# Shaping an antibody Fv against a YgiT-type zinc finger protein

A surface that mixes greasy side chains, charged groups and exposed backbone poses a chemical problem: a binder must cover the nonpolar parts while supplying partners for the polar groups it buries. Such a site, spanning helix, strand and loops, was examined on a YgiT-type zinc finger protein from the Terrabacteria group. All structures and outcomes came from comparing computed interfaces, and none was measured.

Target sequence: MQRRNARQTMYDDCSFCGGRVQERLIPKVCWWGEQIVAIVDDVPTGVCDQCGEKYYKAQVLKEIEELLAQRDTRKTVCVPLAQYTPA

Starting Fv: VH: EVQLQQSGPELVKPGASVKISCKASGYTFTSYPMNWVKQSPEKSLEWIGEMFTKSGQATYNQNFKAKATLTVDQSSSTAYMQLKSLTSEDSAVYYCARAVVVLGDRLHYLMDVWGTGTTVTVSS VL: DIQMTQSPASLSASVGATVTITCRTSENIYNKLAWYQQRQGKSPQLLVYAASNLADGVPSRFSGSGSGTQYSLKINSLQSEDVARYYCQHSDPYTWTFGGGTQLEIK

Numbering is sequential along each chain, not by an antibody scheme. Each round was compared with the parent, the best design up to that point, and its swaps were carried forward only where stated. Because swaps came in groups, their individual roles are inferences.

## The target strand and its surroundings

Round 1 paired heavy-chain S31→H and L107→W and scored far below the parent. The serine had hydrogen-bonded to target E66. The leucine had rested against target C30, W31 and L68, pairing its backbone with that of W31. The variant could not be placed reliably, so crowding by tryptophan remained only a possibility.

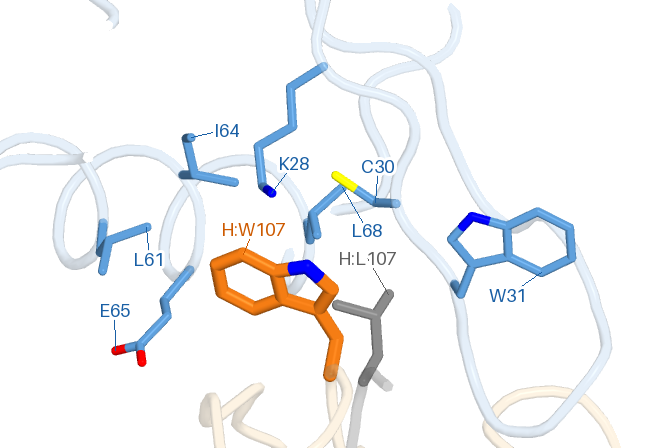
Heavy-chain L107→W near target C30, W31 and L68, with the old side chain gray, the new one orange and target residues blue. Only one of the repeated predictions is pictured each time, with dashes for its possible hydrogen bonds; the text counts only contacts that most of the models share.

In round 2, light-chain Y30→N and K32→N greatly improved predicted binding, and both were kept. Position 30 moved its contact from target E34 to G33. Position 32 still lay against target W32 but added a hydrogen bond, suggesting that a short amide suited the indole better than a charged lysine. Heavy-chain S55 also gained a hydrogen bond to target D72.

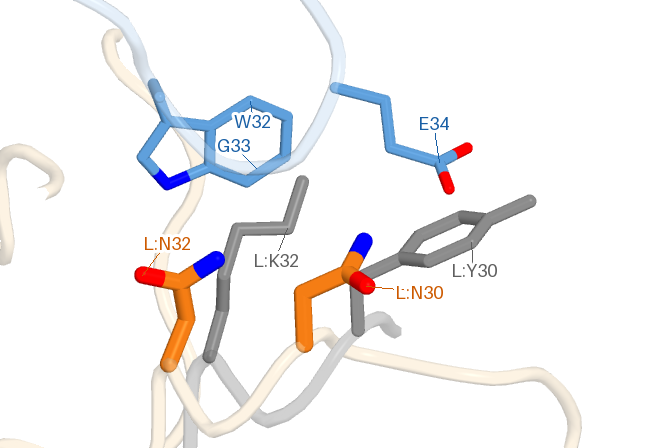
Light-chain K32→N and Y30→N beside target W32, G33 and E34.

Round 3 combined heavy-chain V102→R with light-chain D92→N and Y94→D, outperformed the parent in silico and replaced it. Where valine had only grazed target E65, arginine formed a salt bridge. Light-chain N92 stayed against target W32, now without a charge. These changes may have outweighed the loss of the tyrosine's packing and hydrogen bond with target R71.

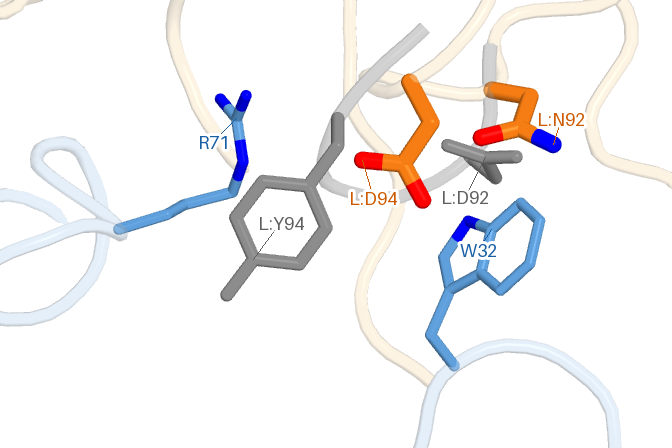
Light-chain D92→N and Y94→D with target W32 and R71.

## The loop after the helix

Heavy-chain Q57→R, G104→L and M111→L scored above the parent in round 4 and were carried forward. The glutamine had scarcely reached target D72, whereas arginine formed a salt bridge with it and hydrogen-bonded to its backbone. Heavy-chain S31 also regained its bond to target E66. Neither leucine touched the target consistently, although indirect effects were possible.

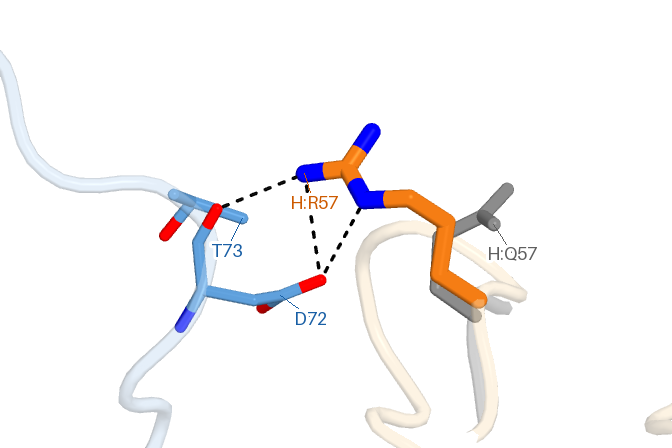
Heavy-chain Q57→R beside target D72 and T73.

Round 5 introduced heavy-chain P33→M, T53→Y and S55→N, and predicted binding was reduced. Methionine lay against target Q70 and R71 instead of A69 and Q70. The threonine's hydrogen bonds to target Q70 and the serine's to D72 disappeared, suggesting that small hydroxyl residues fitted this loop better.

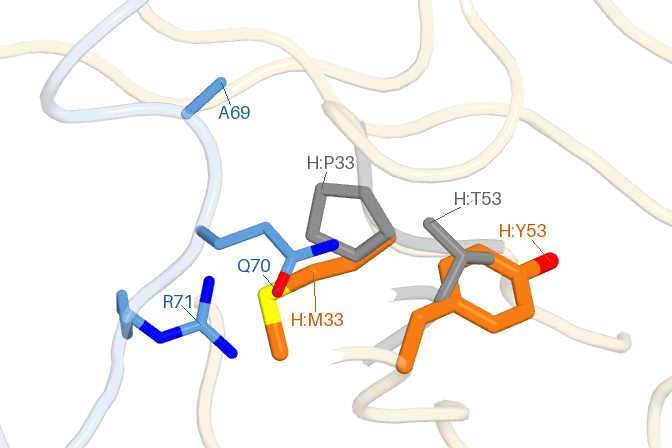
Heavy-chain P33→M and T53→Y with target A69, Q70 and R71.

With heavy-chain R102→S and light-chain N92→S and P93→G, round 6 underperformed in silico. The arginine only brushed target E65 in this parent, and both serines kept their predecessors' contacts. Glycine retained a backbone hydrogen bond to target R71 but lost the proline ring's packing on W32 and R71, a plausible cost.

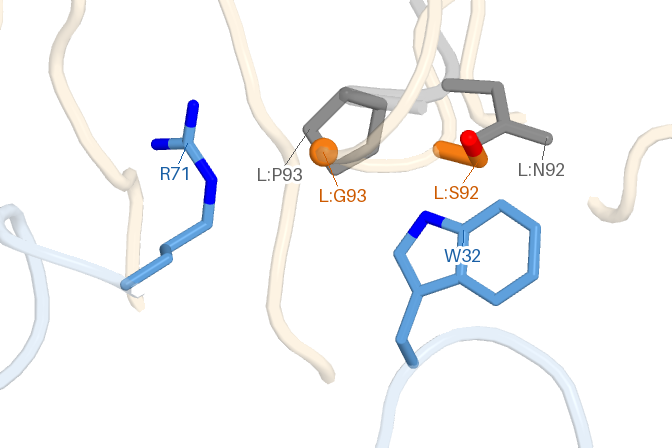
Light-chain P93→G and N92→S near target W32 and R71.

## The hydrophobic patch and its polar rim

Round 7 tested heavy-chain S55→R, L103→F and L107→Q, a set predicted to be severely damaging. Glutamine preserved the backbone pairing with target W31 but lost C30 and L68, which probably favored a nonpolar neighbor. Phenylalanine reached those residues while leaving target L61. Arginine formed a salt bridge with target D72 but approached the like charge of R74.

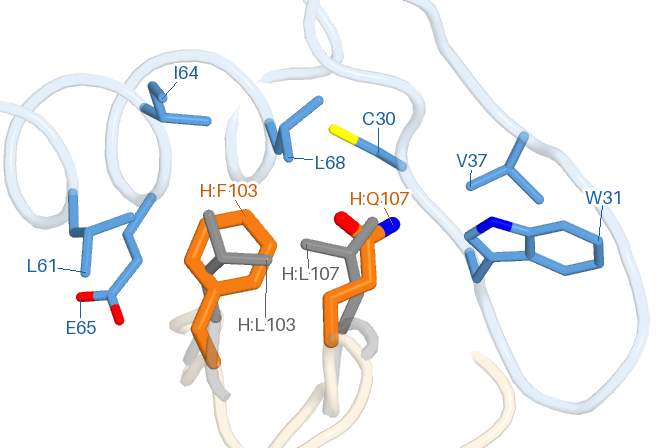
Heavy-chain L103→F and L107→Q among target C30, W31, L61, I64 and L68.

In round 8, heavy-chain S31→G, P33→I and L107→K scored far below the parent. No dependable arrangement of the complex emerged, so the new contacts were unknown. Placing a charge where leucine had met target C30, W31 and L68 was one likely liability.

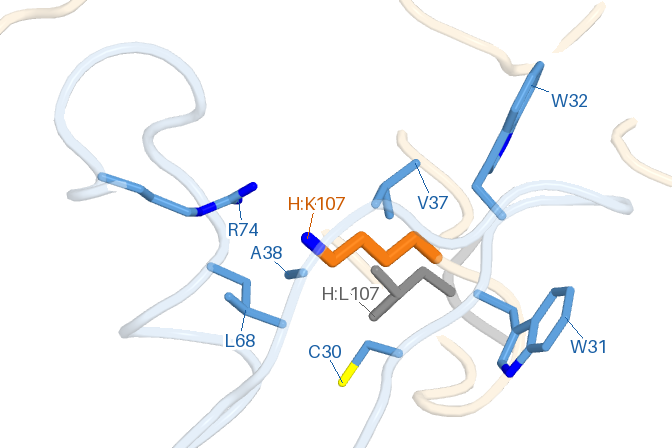
Heavy-chain L107→K, laid onto the parent's pose, near target C30, W31 and L68.

Heavy-chain T30→G and R57→Y left predicted binding essentially unchanged in round 9, and the parent was retained. Glycine kept the hydrogen bond to target Q70, which required only backbone. Tyrosine gave up the arginine's bonds to target D72, suggesting that these were dispensable here and might not alone explain round 4.

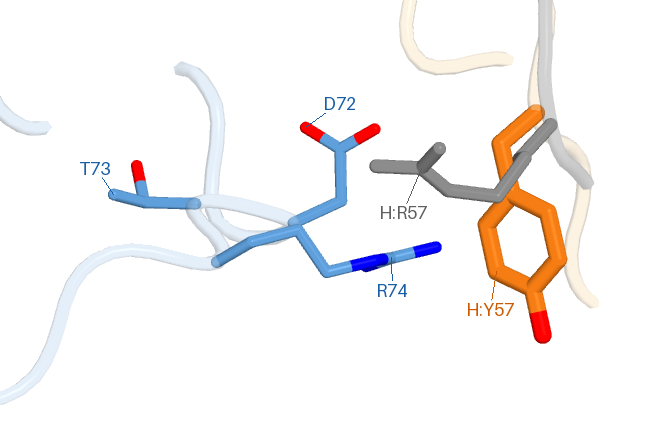
Heavy-chain R57→Y beside target D72, T73 and R74.

Round 10 brought heavy-chain S55→K and Y109→L, which were expected to hurt binding. Despite its complementary charge, lysine merely skimmed target D72, where serine had formed a hydrogen bond. Leucine still met target W32 and R71, though perhaps less effectively than a flat aromatic ring. Heavy-chain V101 and L103 also lost helix contacts.

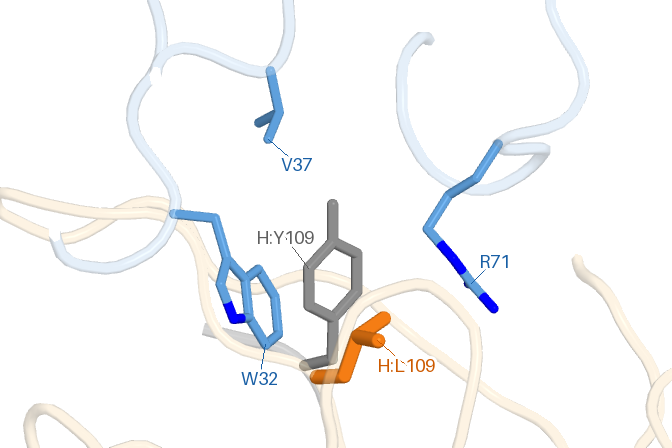
Heavy-chain Y109→L with target W32, V37 and R71.

After heavy-chain Y32→V and L103→G in round 11, predicted binding was sharply reduced. Valine maintained contact with target A69. Glycine kept the backbone hydrogen bond to target E65 but surrendered the leucine's packing against K28, L61, I64 and E65. Uncovering that patch was the likelier cause.

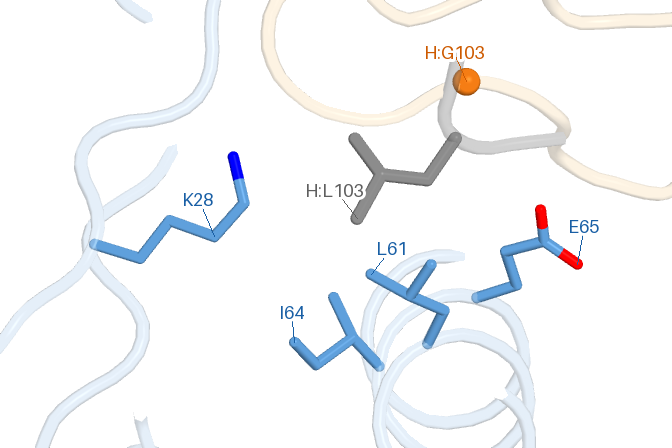
Heavy-chain L103→G facing target K28, L61, I64 and E65.

## The end of the helix

Round 12 joined heavy-chain S31→R and P33→E to light-chain N32→M and scored below the parent. Arginine lost the serine's hydrogen bond to target E66, and methionine lost the asparagine's to target W32. Glutamate bonded to the backbone of target R71, but heavy-chain T53 let go of target Q70. The new bond apparently did not repay these losses.

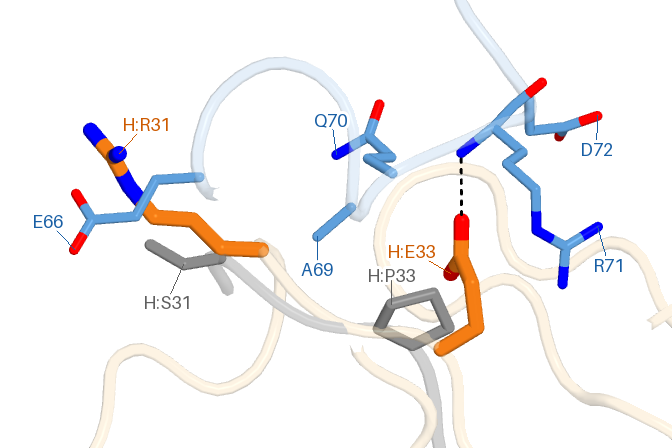
Heavy-chain P33→E and S31→R near target E66, A69, Q70 and R71.

In round 13, heavy-chain P33→L and T53→L with light-chain P93→S underperformed by a wide margin in silico. Heavy-chain L33 no longer met target A69, and heavy-chain L53 made none of the threonine's hydrogen bonds to target Q70. The serine kept target W32 but lost R71. Loosening these adjacent contacts together may explain the size of the drop.

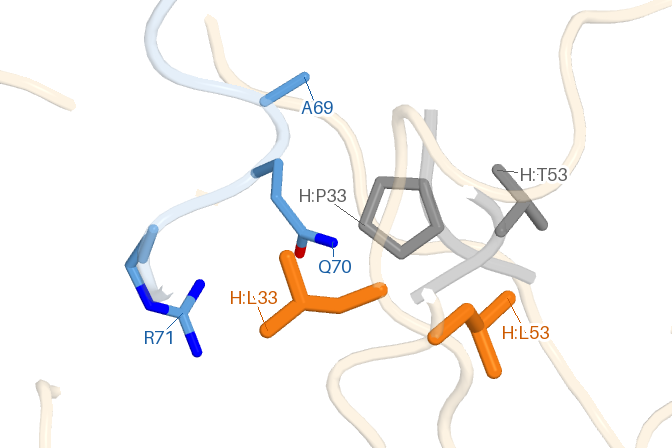
Heavy-chain P33→L and T53→L with target A69, Q70 and R71.

## The strand edge and helix face

Heavy-chain R57→K and R106→Q, together with light-chain P93→G, were predicted to be damaging in round 14. Lysine preserved the charge but not the bonds to target D72. Glutamine still hydrogen-bonded to the backbone of target G33 without packing against it. As in round 6, glycine shed the proline's packing on target W32 and R71, a possible common cause.

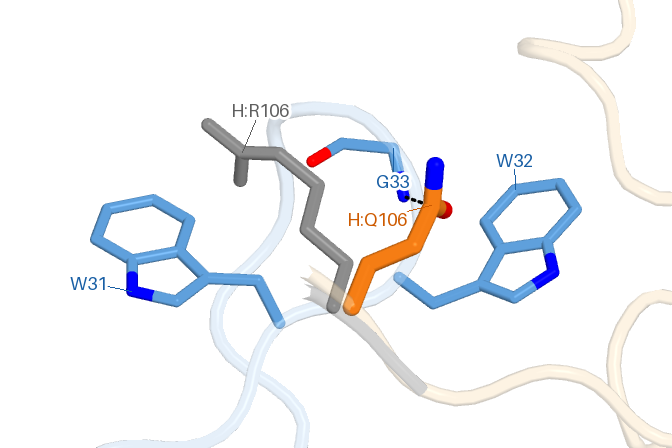
Heavy-chain R106→Q beside target W31, W32 and G33.

Round 15 paired heavy-chain R57→N and L107→A, and predicted binding was reduced. Asparagine still offered target D72 a hydrogen bond. Alanine held the backbone pairing with target W31 but lost the packing on C30, W31 and L68. Given the tolerance seen in round 9, the missing leucine bulk seemed the stronger explanation.

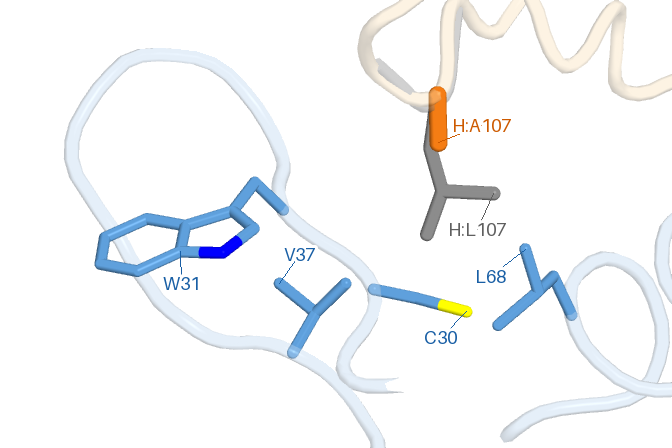
Heavy-chain L107→A near target C30, W31, V37 and L68.

In round 16, heavy-chain Y32→M and R106→K plus light-chain N32→L scored below the parent. Methionine lost the tyrosine's contact with target A69, while lysine kept the hydrogen bond to target G33 but not the packing there. Leucine lay against target W32 without a hydrogen bond, echoing the methionine of round 12.

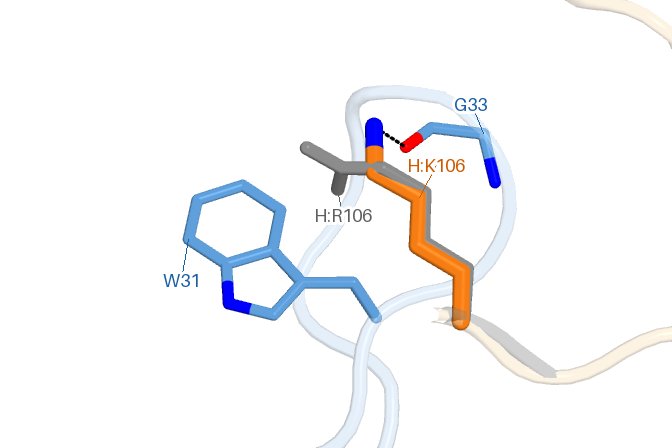
Heavy-chain R106→K with target W31 and G33.

The heavy-chain swaps T53→I and V101→T of round 17 were expected to hurt binding. Isoleucine, branched like threonine but lacking its hydroxyl, lost hold of target Q70. At position 101, threonine exchanged packing on target E65 and L68 for contact with A69 and a hydrogen bond to the E65 backbone, seemingly too little compensation.

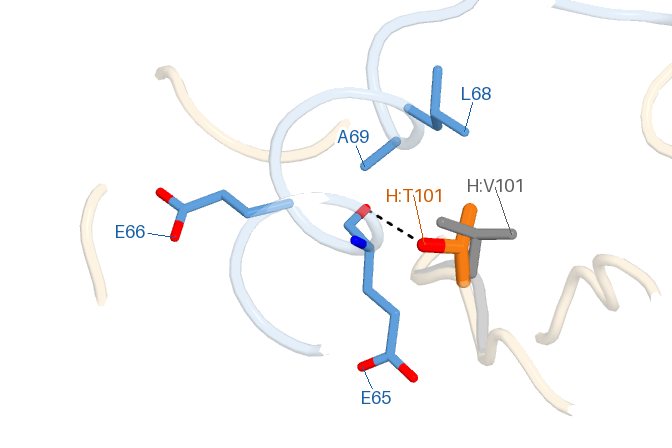
Heavy-chain V101→T facing target E65, E66, L68 and A69.

Round 18 combined heavy-chain S31→D, K54→N and Y109→T, and predicted binding was greatly reduced. Aspartate lost the hydrogen bond to target E66 and may have been repelled by its charge. Threonine hardly reached target W32 and R71, where tyrosine had packed. Closer contact between asparagine and target Q70 evidently did not offset this.

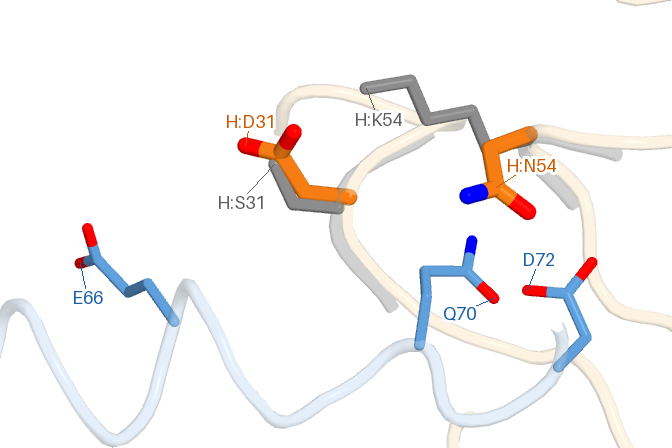
Heavy-chain S31→D and K54→N near target E66, Q70 and D72.

## The assembled interface

The best design arose in round 4 and scored far above the starting Fv, with a confidently modelled interface. It carried heavy-chain Q57→R, V102→R, G104→L and M111→L, and light-chain Y30→N, K32→N, D92→N and Y94→D.

Final Fv: VH: EVQLQQSGPELVKPGASVKISCKASGYTFTSYPMNWVKQSPEKSLEWIGEMFTKSGRATYNQNFKAKATLTVDQSSSTAYMQLKSLTSEDSAVYYCARAVVRLLDRLHYLLDVWGTGTTVTVSS VL: DIQMTQSPASLSASVGATVTITCRTSENINNNLAWYQQRQGKSPQLLVYAASNLADGVPSRFSGSGSGTQYSLKINSLQSEDVARYYCQHSNPDTWTFGGGTQLEIK

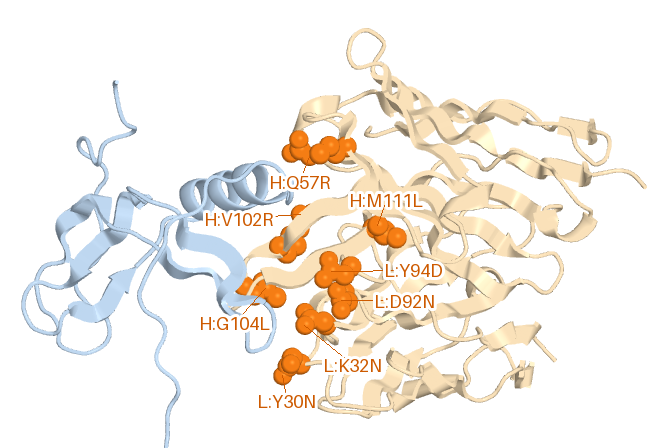
The final complex, with the target pale blue, the binder pale orange and side chains that differ from the start as orange spheres.

Within the limits of grouped swaps, the predictions favored an aliphatic center, with heavy-chain V101, L103 and L107 covering the target helix and adjoining strand, flanked by heavy-chain R106 at target G33. Around target W32, they favored an aromatic ring at heavy-chain 109, proline at light-chain 93 and a hydrogen-bonding amide at light-chain 32.

Along the polar rim, they preferred small hydroxyl residues at heavy-chain 31, 53 and 55, facing target E66, Q70 and D72 respectively, with proline at heavy-chain 33. Heavy-chain 30 and 57 appeared more permissive. The predictions argued against shrinking, enlarging or adding polarity to the central leucines, replacing either proline, or trading short hydrogen-bonding side chains for bulky or charged ones, even where the charge looked complementary.